The binder covered a largely helical surface of the HTH arsR-type domain-containing protein from Ardenticatena maritima, where exposed aromatic side chains lay alongside an aspartate, an arginine-bearing loop and a basic stretch of helix.

The target sequence was: MTTQAPFHDIPTEERDRIQRAFNTFAQWDILTALSESSSSVMSAVMLAHYTARRFAHIEQALDTLVGCGAVEMLVDEKEQVLYRLTRDEATRQLILHILAACTDWAFRKRLVQWIFYHQATSGVQETVSGESS

The starting binder, a 93-residue miniprotein, was: RRSRFRLRRRILAGLSLEEKKKVLKEMYEIYVEVYGEDDDEDEKIFLKLIEELAKKIETANEEELEEIATKMDYIFDAAFGEDSEEYEELLSL

Predicted starting complex, target first:
């Protein structure tokens, strides 16, 4: 079982930030959708429809992506909440690099394995502890 | 070219619960047919992952089934890739 994220070619100081952006399949879906959108700005409803995911799941993933700096939240004049890839050029280019690397099947497989591992260890950690430390 | 979400949209957009389960069971059967006896350690990991998901199909409610479908789609796409006959077969169900 692969326990290492496939980000070893990213400088160490950026690696943790990018790993948090790709921790779940929902986060990966959102980043993909935003990179493919011609307007590059989408609402949570649009993202849920585009990725074929439940709205609540998209909202949770967006909170994480905003928190780690991969996605920016915008509020327009009509108080609509919209999202886009970060304007921080260094971070945005790293995200796009990872998404492009996913066209390579070997890299894609390693990322899929890592996301499953991350989800399993988080769930196992909570279940095994029983009493939170 | 390839839509990353074609299969999920098809599953969500018009299939009954039983039709969704049929597509996912077929996805698992195709995977096992091709990779079921592969000795590569990475493929054994994926086989175990997709098998665990498939065990949940029959008793899943609609929300659970959508989650299963998303995860299975990622495993299937990682194994077969673009333009595969296996992927197109699922889209035709």
């Amino acid at each position: 079982m692969t326990t290492q994220a496939p980000f070893h070619d990213i400088p160490t100081e950026e690696r943790d930030r990018i790993q948090r952006a790709f921790n779940t399949f929902a986060q990966w879906d959102i980043l993909t959708a935003l990179s493919e959108s011609s307007s590059s700005v989408m609402s949570a409803v649009m993202l849920a429809h585009y990725t074929a995911r439940r709205f609540a799941h998209i909202e949770q993933a967006l909170d994480t992506l905003v928190g780690c700096g991969a996605v920016e939240m915008l509020v327009d004049e009509k108080e609509q909440v919209l999202y886009r890839l970060t304007r921080d050029e260094a971070t945005r280019q790293l995200i796009l690099h990872i998404l492009a690397a996913c066209t390579d099947w070997a890299f894609r497989k390693r990322l899929v394995q890592w996301i499953f591992y991350h989800q399993a260890t988080s769930g196992v950690q909570e279940t095994v502890s029983g009493e939170s430390s | 070219r390839r839509s990353r979400f074609r299969l999920r949209r098809r599953i969500l957009a018009g299939l009954s619960l039983e039709e969704k389960k049929k597509v996912l069971k077929e996805m698992y059967e195709i995977y096992v047919e091709v990779y079921g006896e592969d000795d590569d350690e990475d493929e054994k990991i994926f086989l175990k992952l997709i098998e665990e998901l498939a065990k949940k199909i029959e008793t899943a409610n609609e929300e659970e089934l959508e989650e299963i479908a998303t995860k299975m789609d990622y495993i299937f796409d990682a194994a077969f890739g673009e333009d595969s006959e296996e992927y197109e077969e699922l889209l035709s169900l």

All structures and outcomes described here were predicted computationally, and none was tested by experiment.

In the starting model, binder residues F5, R8, R9 and L12 lay against target D29 and the segment from Y50 to R53. The binder's third helix met target K109, V112, Q113 and F116, while its fourth ran from target R53 and R54 across F25, W28 and F116. Each design was made from, and compared with, the best sequence so far, termed the template.

Binding with R8A, E62K and K71N together was predicted to worsen sharply. Binder R8 had formed a salt bridge with target D29 and a hydrogen bond to the T51 backbone, binder E62 had grazed target R54, and binder K71 had rested on target F25 and F116. The variant could not be placed reliably. Losing the arginine was a plausible cause, although its effect was not isolated.

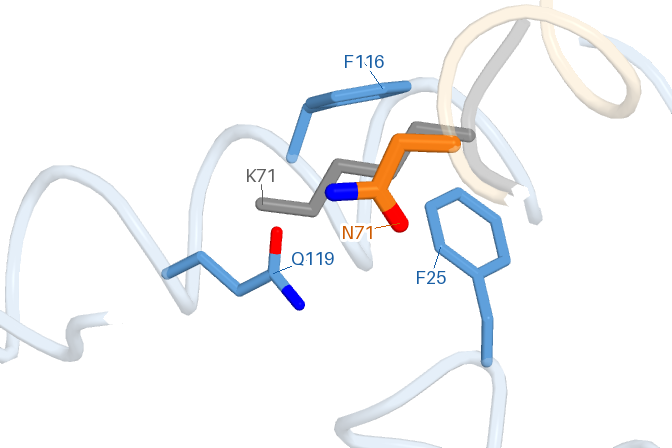
K71N is shown near target F25, F116 and Q119, with the old side chain in gray, the new one in orange and target residues in blue. These views use one predicted model apiece and draw its polar contacts as dashes; the description keeps to bonds found in a majority of the models.

E66K was flagged as probably neutral for predicted affinity. The fourth-helix glutamate had paired with target R54, whereas the lysine only brushed A52, R53 and R54. That salt bridge appeared dispensable, though new contacts from binder F5 to target A33 and binder D77 to target R108 may have compensated. The template was unchanged.

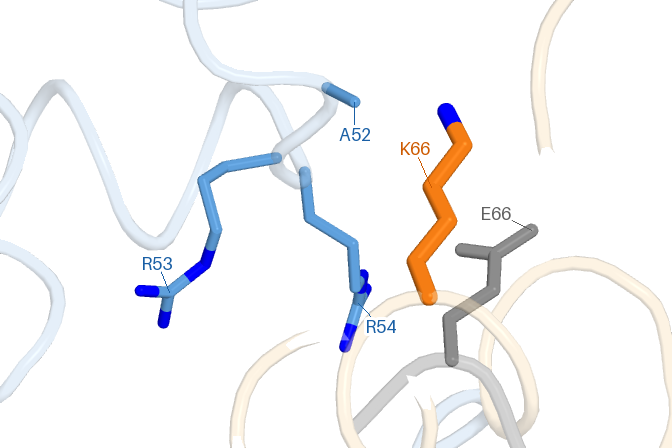
E66K is shown beside target A52, R53 and R54.

Following E67K, predicted binding to the target was greatly reduced. This neighbouring glutamate had formed a salt bridge with target R53, and its replacement left no dependable binding arrangement. Turning attraction into repulsion beside the arginine probably explained the loss, and the starting sequence remained the template.

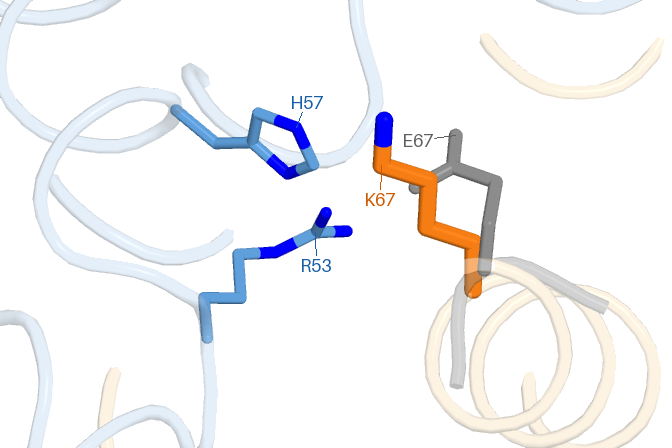
The E67K variant is laid onto the earlier design's pose, near target R53 and H57.

The K71Q variant's predicted affinity rose above that of the template. Glutamine lay against target F25 and F116 just as lysine had, while binder Y74 and A78 lost contact with target V112 and K109, respectively. A neutral amide may have been less costly than a charge to shelter among aromatic rings. This design became the template.

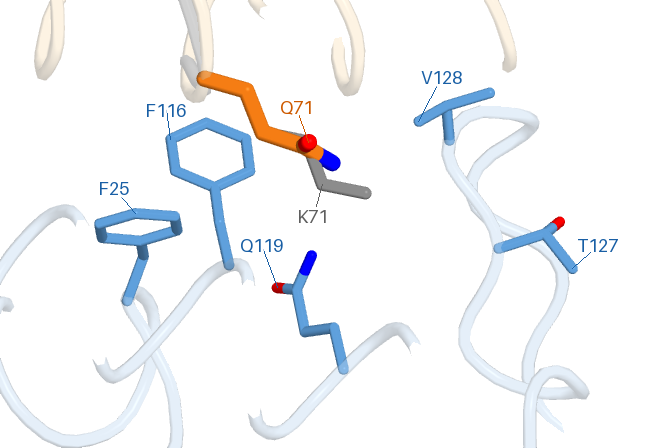
K71Q is shown with target F25, F116, Q119, T127 and V128.

Applied to the template, R2F, K25R and Y74H favored binding in the model. Binder H74 kept the tyrosine's packing against target F25 and W28 and its hydrogen bond to D29, but no longer packed against that aspartate. Binder F2 made a new, glancing contact with target Y50, and binder position 25 stayed out of contact. Elsewhere, binder R4 gained a salt bridge to target E36 and binder R9 settled against target Y50, while binder D42 lost a hydrogen bond to target Q113. No substitution could be credited alone, and all three were carried forward.

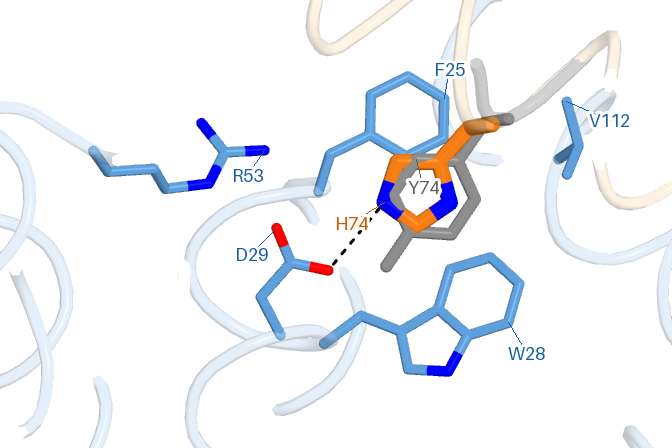
Y74H is shown among target F25, W28, D29, R53 and V112.

Binding with F2L was predicted to hold. In the binder's N-terminal loop, leucine rested more fully against target Y50 than phenylalanine had. Closer packing here seemed to add little, and the template kept F2.

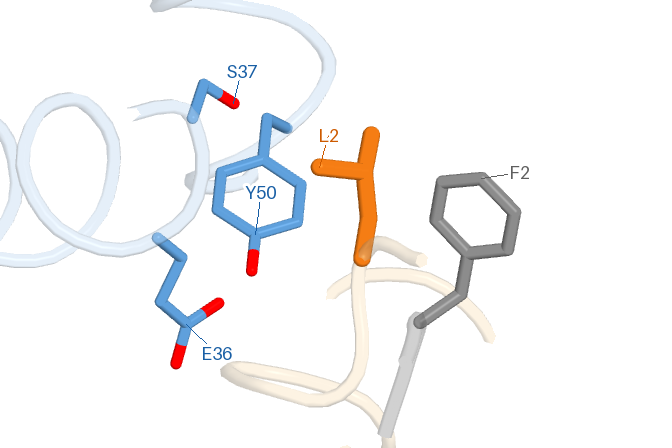
F2L is shown near target E36, S37 and Y50.

For L53T, the prediction flagged a loss of affinity. The binder's third-helix leucine had packed against target F116, which threonine scarcely reached. A shorter, more polar side chain probably covered the ring less well, and new contacts from binder R8 to target A52 and binder L49 to target Q113 did not make up the difference. L53 was retained.

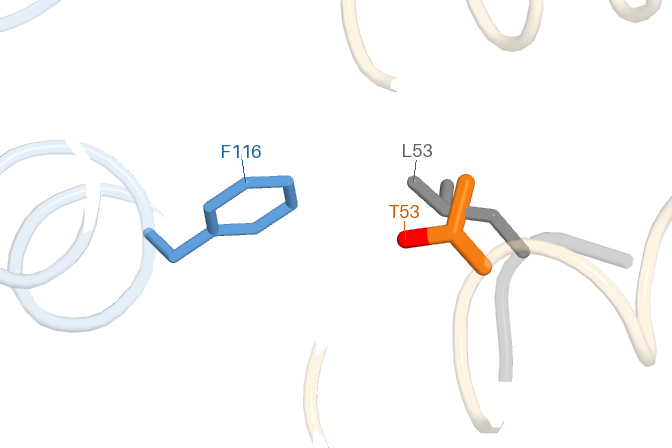
L53T is shown beside target F116.

Following L49V, one helical turn away, computed binding fell steeply. Both leucine and valine contacted target F116, so the contacts alone did not explain the result. Valine is shorter and branches at the beta carbon, which may have impaired its fit against the ring or destabilized the binder helix. The substitution was discarded.

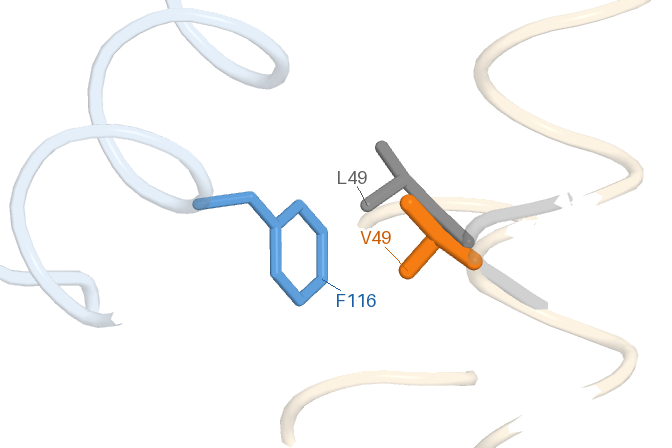
L49V is shown beside target F116.

The modelled affinity of the I45W, L53M and E63W variant sank far below that of the template. Binder W45 lay against target Q113 and F116, where isoleucine had only grazed Q113, and binder M53 maintained contact with F116. Binder W63 stayed against target R54 but lacked the glutamate's hydrogen bond to H57, while binder D42 regained its bond to target Q113. Crowding by the tryptophans or the missing polar interaction may have outweighed the added packing. None of these substitutions was kept.

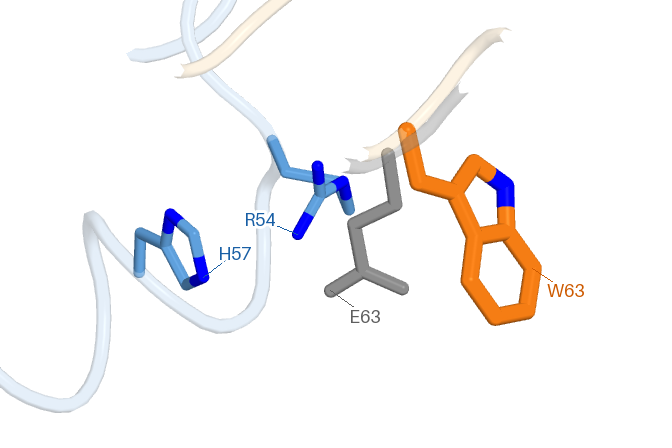
E63W is shown with target R54 and H57.

Applied to the template, R1M was predicted to disfavor binding. The binder's terminal arginine had lightly touched target Y50, whereas methionine found no stable partner. The salt bridge from binder R4 to target E36 and the hydrogen bond from binder E63 to target H57 also disappeared, suggesting an indirect effect. R1 stayed in place.

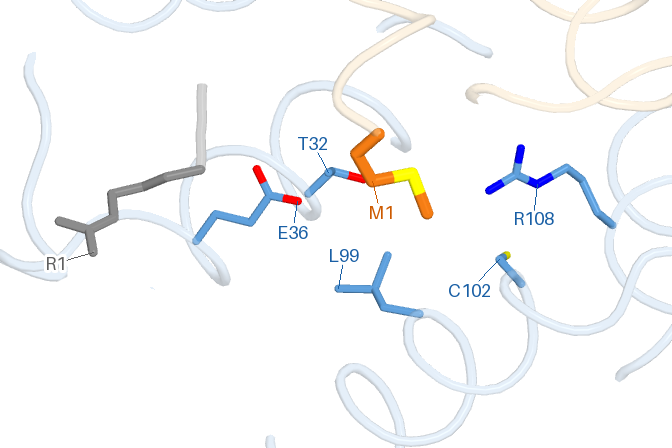
R1M is shown with the old binder laid onto the new pose, alongside target T32, E36, L99, C102 and R108.

Binding with E82P worsened in the prediction. This glutamate, in a loop beyond the binder's fourth helix, had skimmed target R108, and proline made no lasting contact. Binder R4 again lost its pairing with target E36. Either removing a negative charge near a basic surface or constraining the loop could have contributed, and the design was set aside.

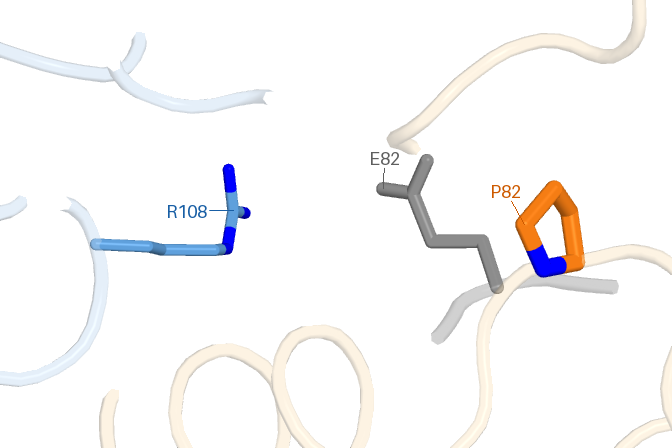
E82P is shown near target R108.

F46L was flagged as a gain in predicted affinity. Leucine occupied the same site as phenylalanine, against target K109, V112 and Q113. Nearby, binder D42 gained packing against target K109, a salt bridge to R110 and a hydrogen bond to Q113, although binder E63 lost its bond to target H57. The smaller side chain may have let this end of the third helix sit closer. This design became the template.

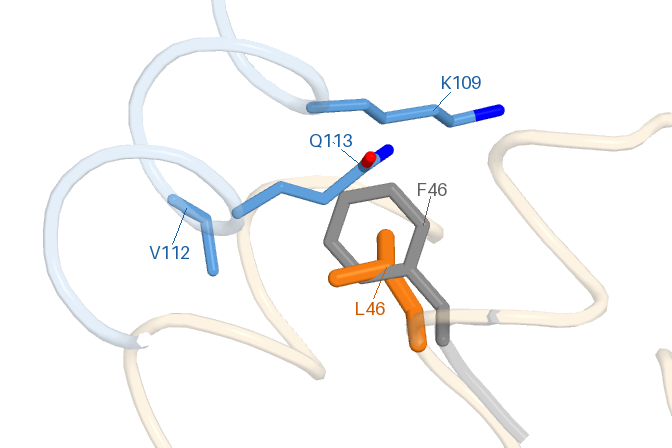
F46L is shown against target K109, V112 and Q113.

Following L12F, E43V and E63M, modelled binding was much reduced. Binder F12 preserved the leucine's contact with target A52. Binder V43, however, gave up the salt bridge to target K109 and hardly reached it, and binder M63 largely withdrew from target R54. Binder D42 also lost its bridge to target R110. Removing acids that faced basic residues was a likely cause, though the substitutions were not separated. The template stood.

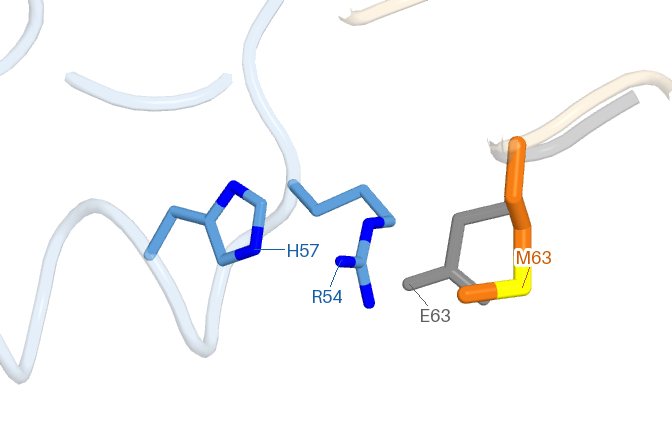
E63M is shown with target R54 and H57.

The expected affinity of the F5M, E67R and I75Y variant dropped far below that of the template. Binder F5 had rested on target D29, Y50 and T51, and binder I75 on target F116, while binder E67 by then only grazed target R53 and H57. No reliable complex emerged, and the design was dropped. A positive charge at position 67 echoed E67K, but the other substitutions could also have been responsible.

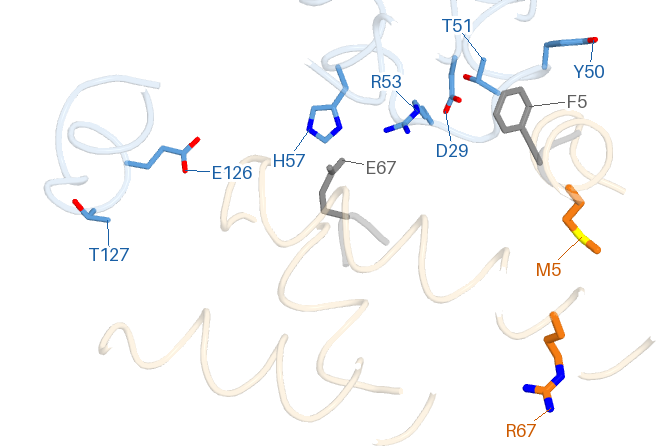
F5M and E67R are shown with target D29, Y50, T51, R53, H57, E126 and T127.

Applied to the template, R6V disfavored computed binding. Neither residue at this first-helix position held a contact with the target, but binder R4 lost both its packing and its salt bridge with target E36. Valine's lower helix propensity may have shifted the adjoining loop. R6 was retained.

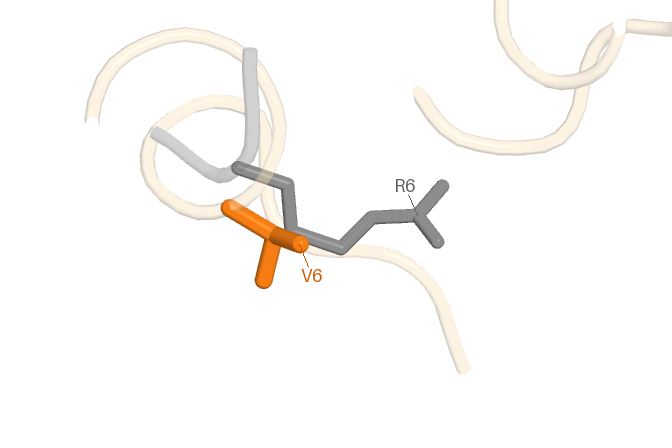
R6V is shown with no target residue close enough to be drawn.

Binding with R8M, L46D and A78Y was predicted to worsen severely, and the binder had no well-defined position on the target. Methionine could not reproduce the salt bridge from binder R8 to target D29. Aspartate put a charge where binder L46 had met target K109, V112 and Q113, and tyrosine added bulk where binder A78 had fitted against target R108 and K109. Any of these could have disrupted the interface, and none was kept.

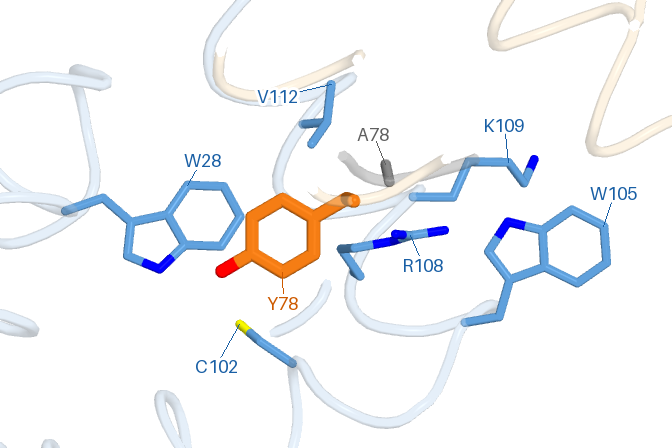
A78Y is shown among target W28, C102, W105, R108, K109 and V112.

For L49Q, the prediction flagged little or no change in affinity. Glutamine lay against target F116 as leucine had. Hydrogen bonds appeared from binder D42, E63 and Q71 to target Q113, H57 and Q119, respectively, while D42 stopped packing against target K109. Set beside L49V, this suggested that reach or the absence of beta branching mattered more here than hydrophobicity. The template kept leucine.

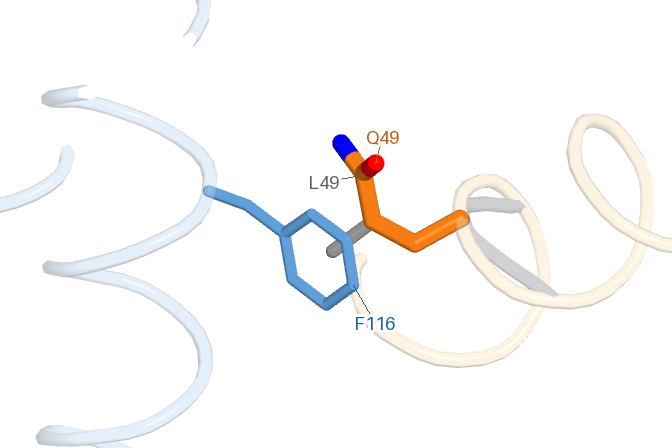
L49Q is shown beside target F116.

Following R4K, F5M and the reversion R25K, predicted binding was reduced. Binder R4 had lain against target T32 and paired with E36, but lysine held neither contact despite its equal charge. Binder M5 kept the phenylalanine's contacts with target D29 and T51 but lost Y50. Binder position 25 remained out of contact, and binder R8 gained packing against target A52. The two loop substitutions were the likelier causes, and the design was not adopted.

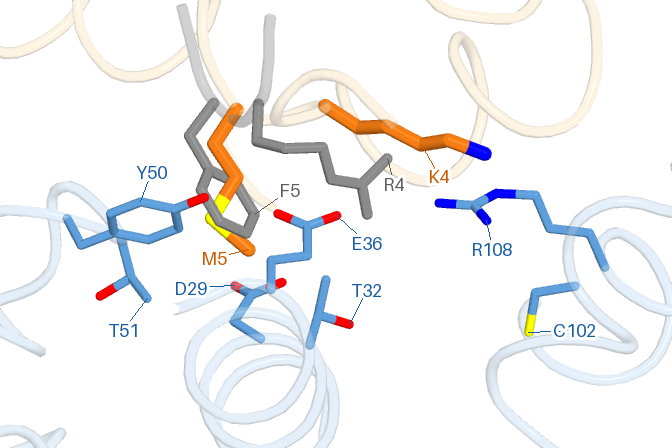
F5M and R4K are shown with target D29, T32, E36, Y50, T51, C102 and R108.

The best design overall was therefore the template established by F46L, which also carried R2F, K25R, K71Q and Y74H. It was predicted to bind far better than the starting binder, and its interface was modelled with confidence.

Its sequence was: RFSRFRLRRRILAGLSLEEKKKVLREMYEIYVEVYGEDDDEDEKILLKLIEELAKKIETANEEELEEIATQMDHIFDAAFGEDSEEYEELLSL

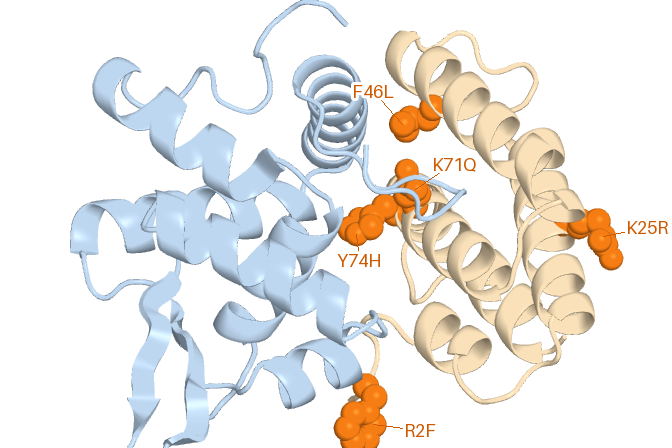
The whole final complex is shown with the target in pale blue, the binder in pale orange and the side chains that differ from the start as orange spheres.

Taken together, the predictions favored a binder that covered the target's aromatic residues F25, W28 and F116 with uncharged side chains. These were leucine or glutamine at binder position 49, leucine at 53, glutamine at 71, isoleucine at 75 and histidine at 74, although the last two were never varied alone. Against target K109, V112 and Q113, leucine was preferred to phenylalanine at binder position 46, with a small alanine retained at 78.

Around this centre, the favored design matched the target's charges. Binder R4 and R8 paired with target E36 and D29, and the intervening binder F5 rested on target Y50 and T51. Binder D42, E43 and E66 paired with target R110, K109 and R54, though the E66 bridge was replaceable.

The predictions argued most clearly against a positive charge at binder position 67 and short, beta-branched residues at 49 and 53. They also disfavored the designs that loosened binder R4 from target E36, even through substitutions with little or no target contact. With less certainty, because the evidence came from combined substitutions, they discouraged removing binder R8, E43 or E63 and adding large aromatic side chains at positions 45, 63, 75 or 78.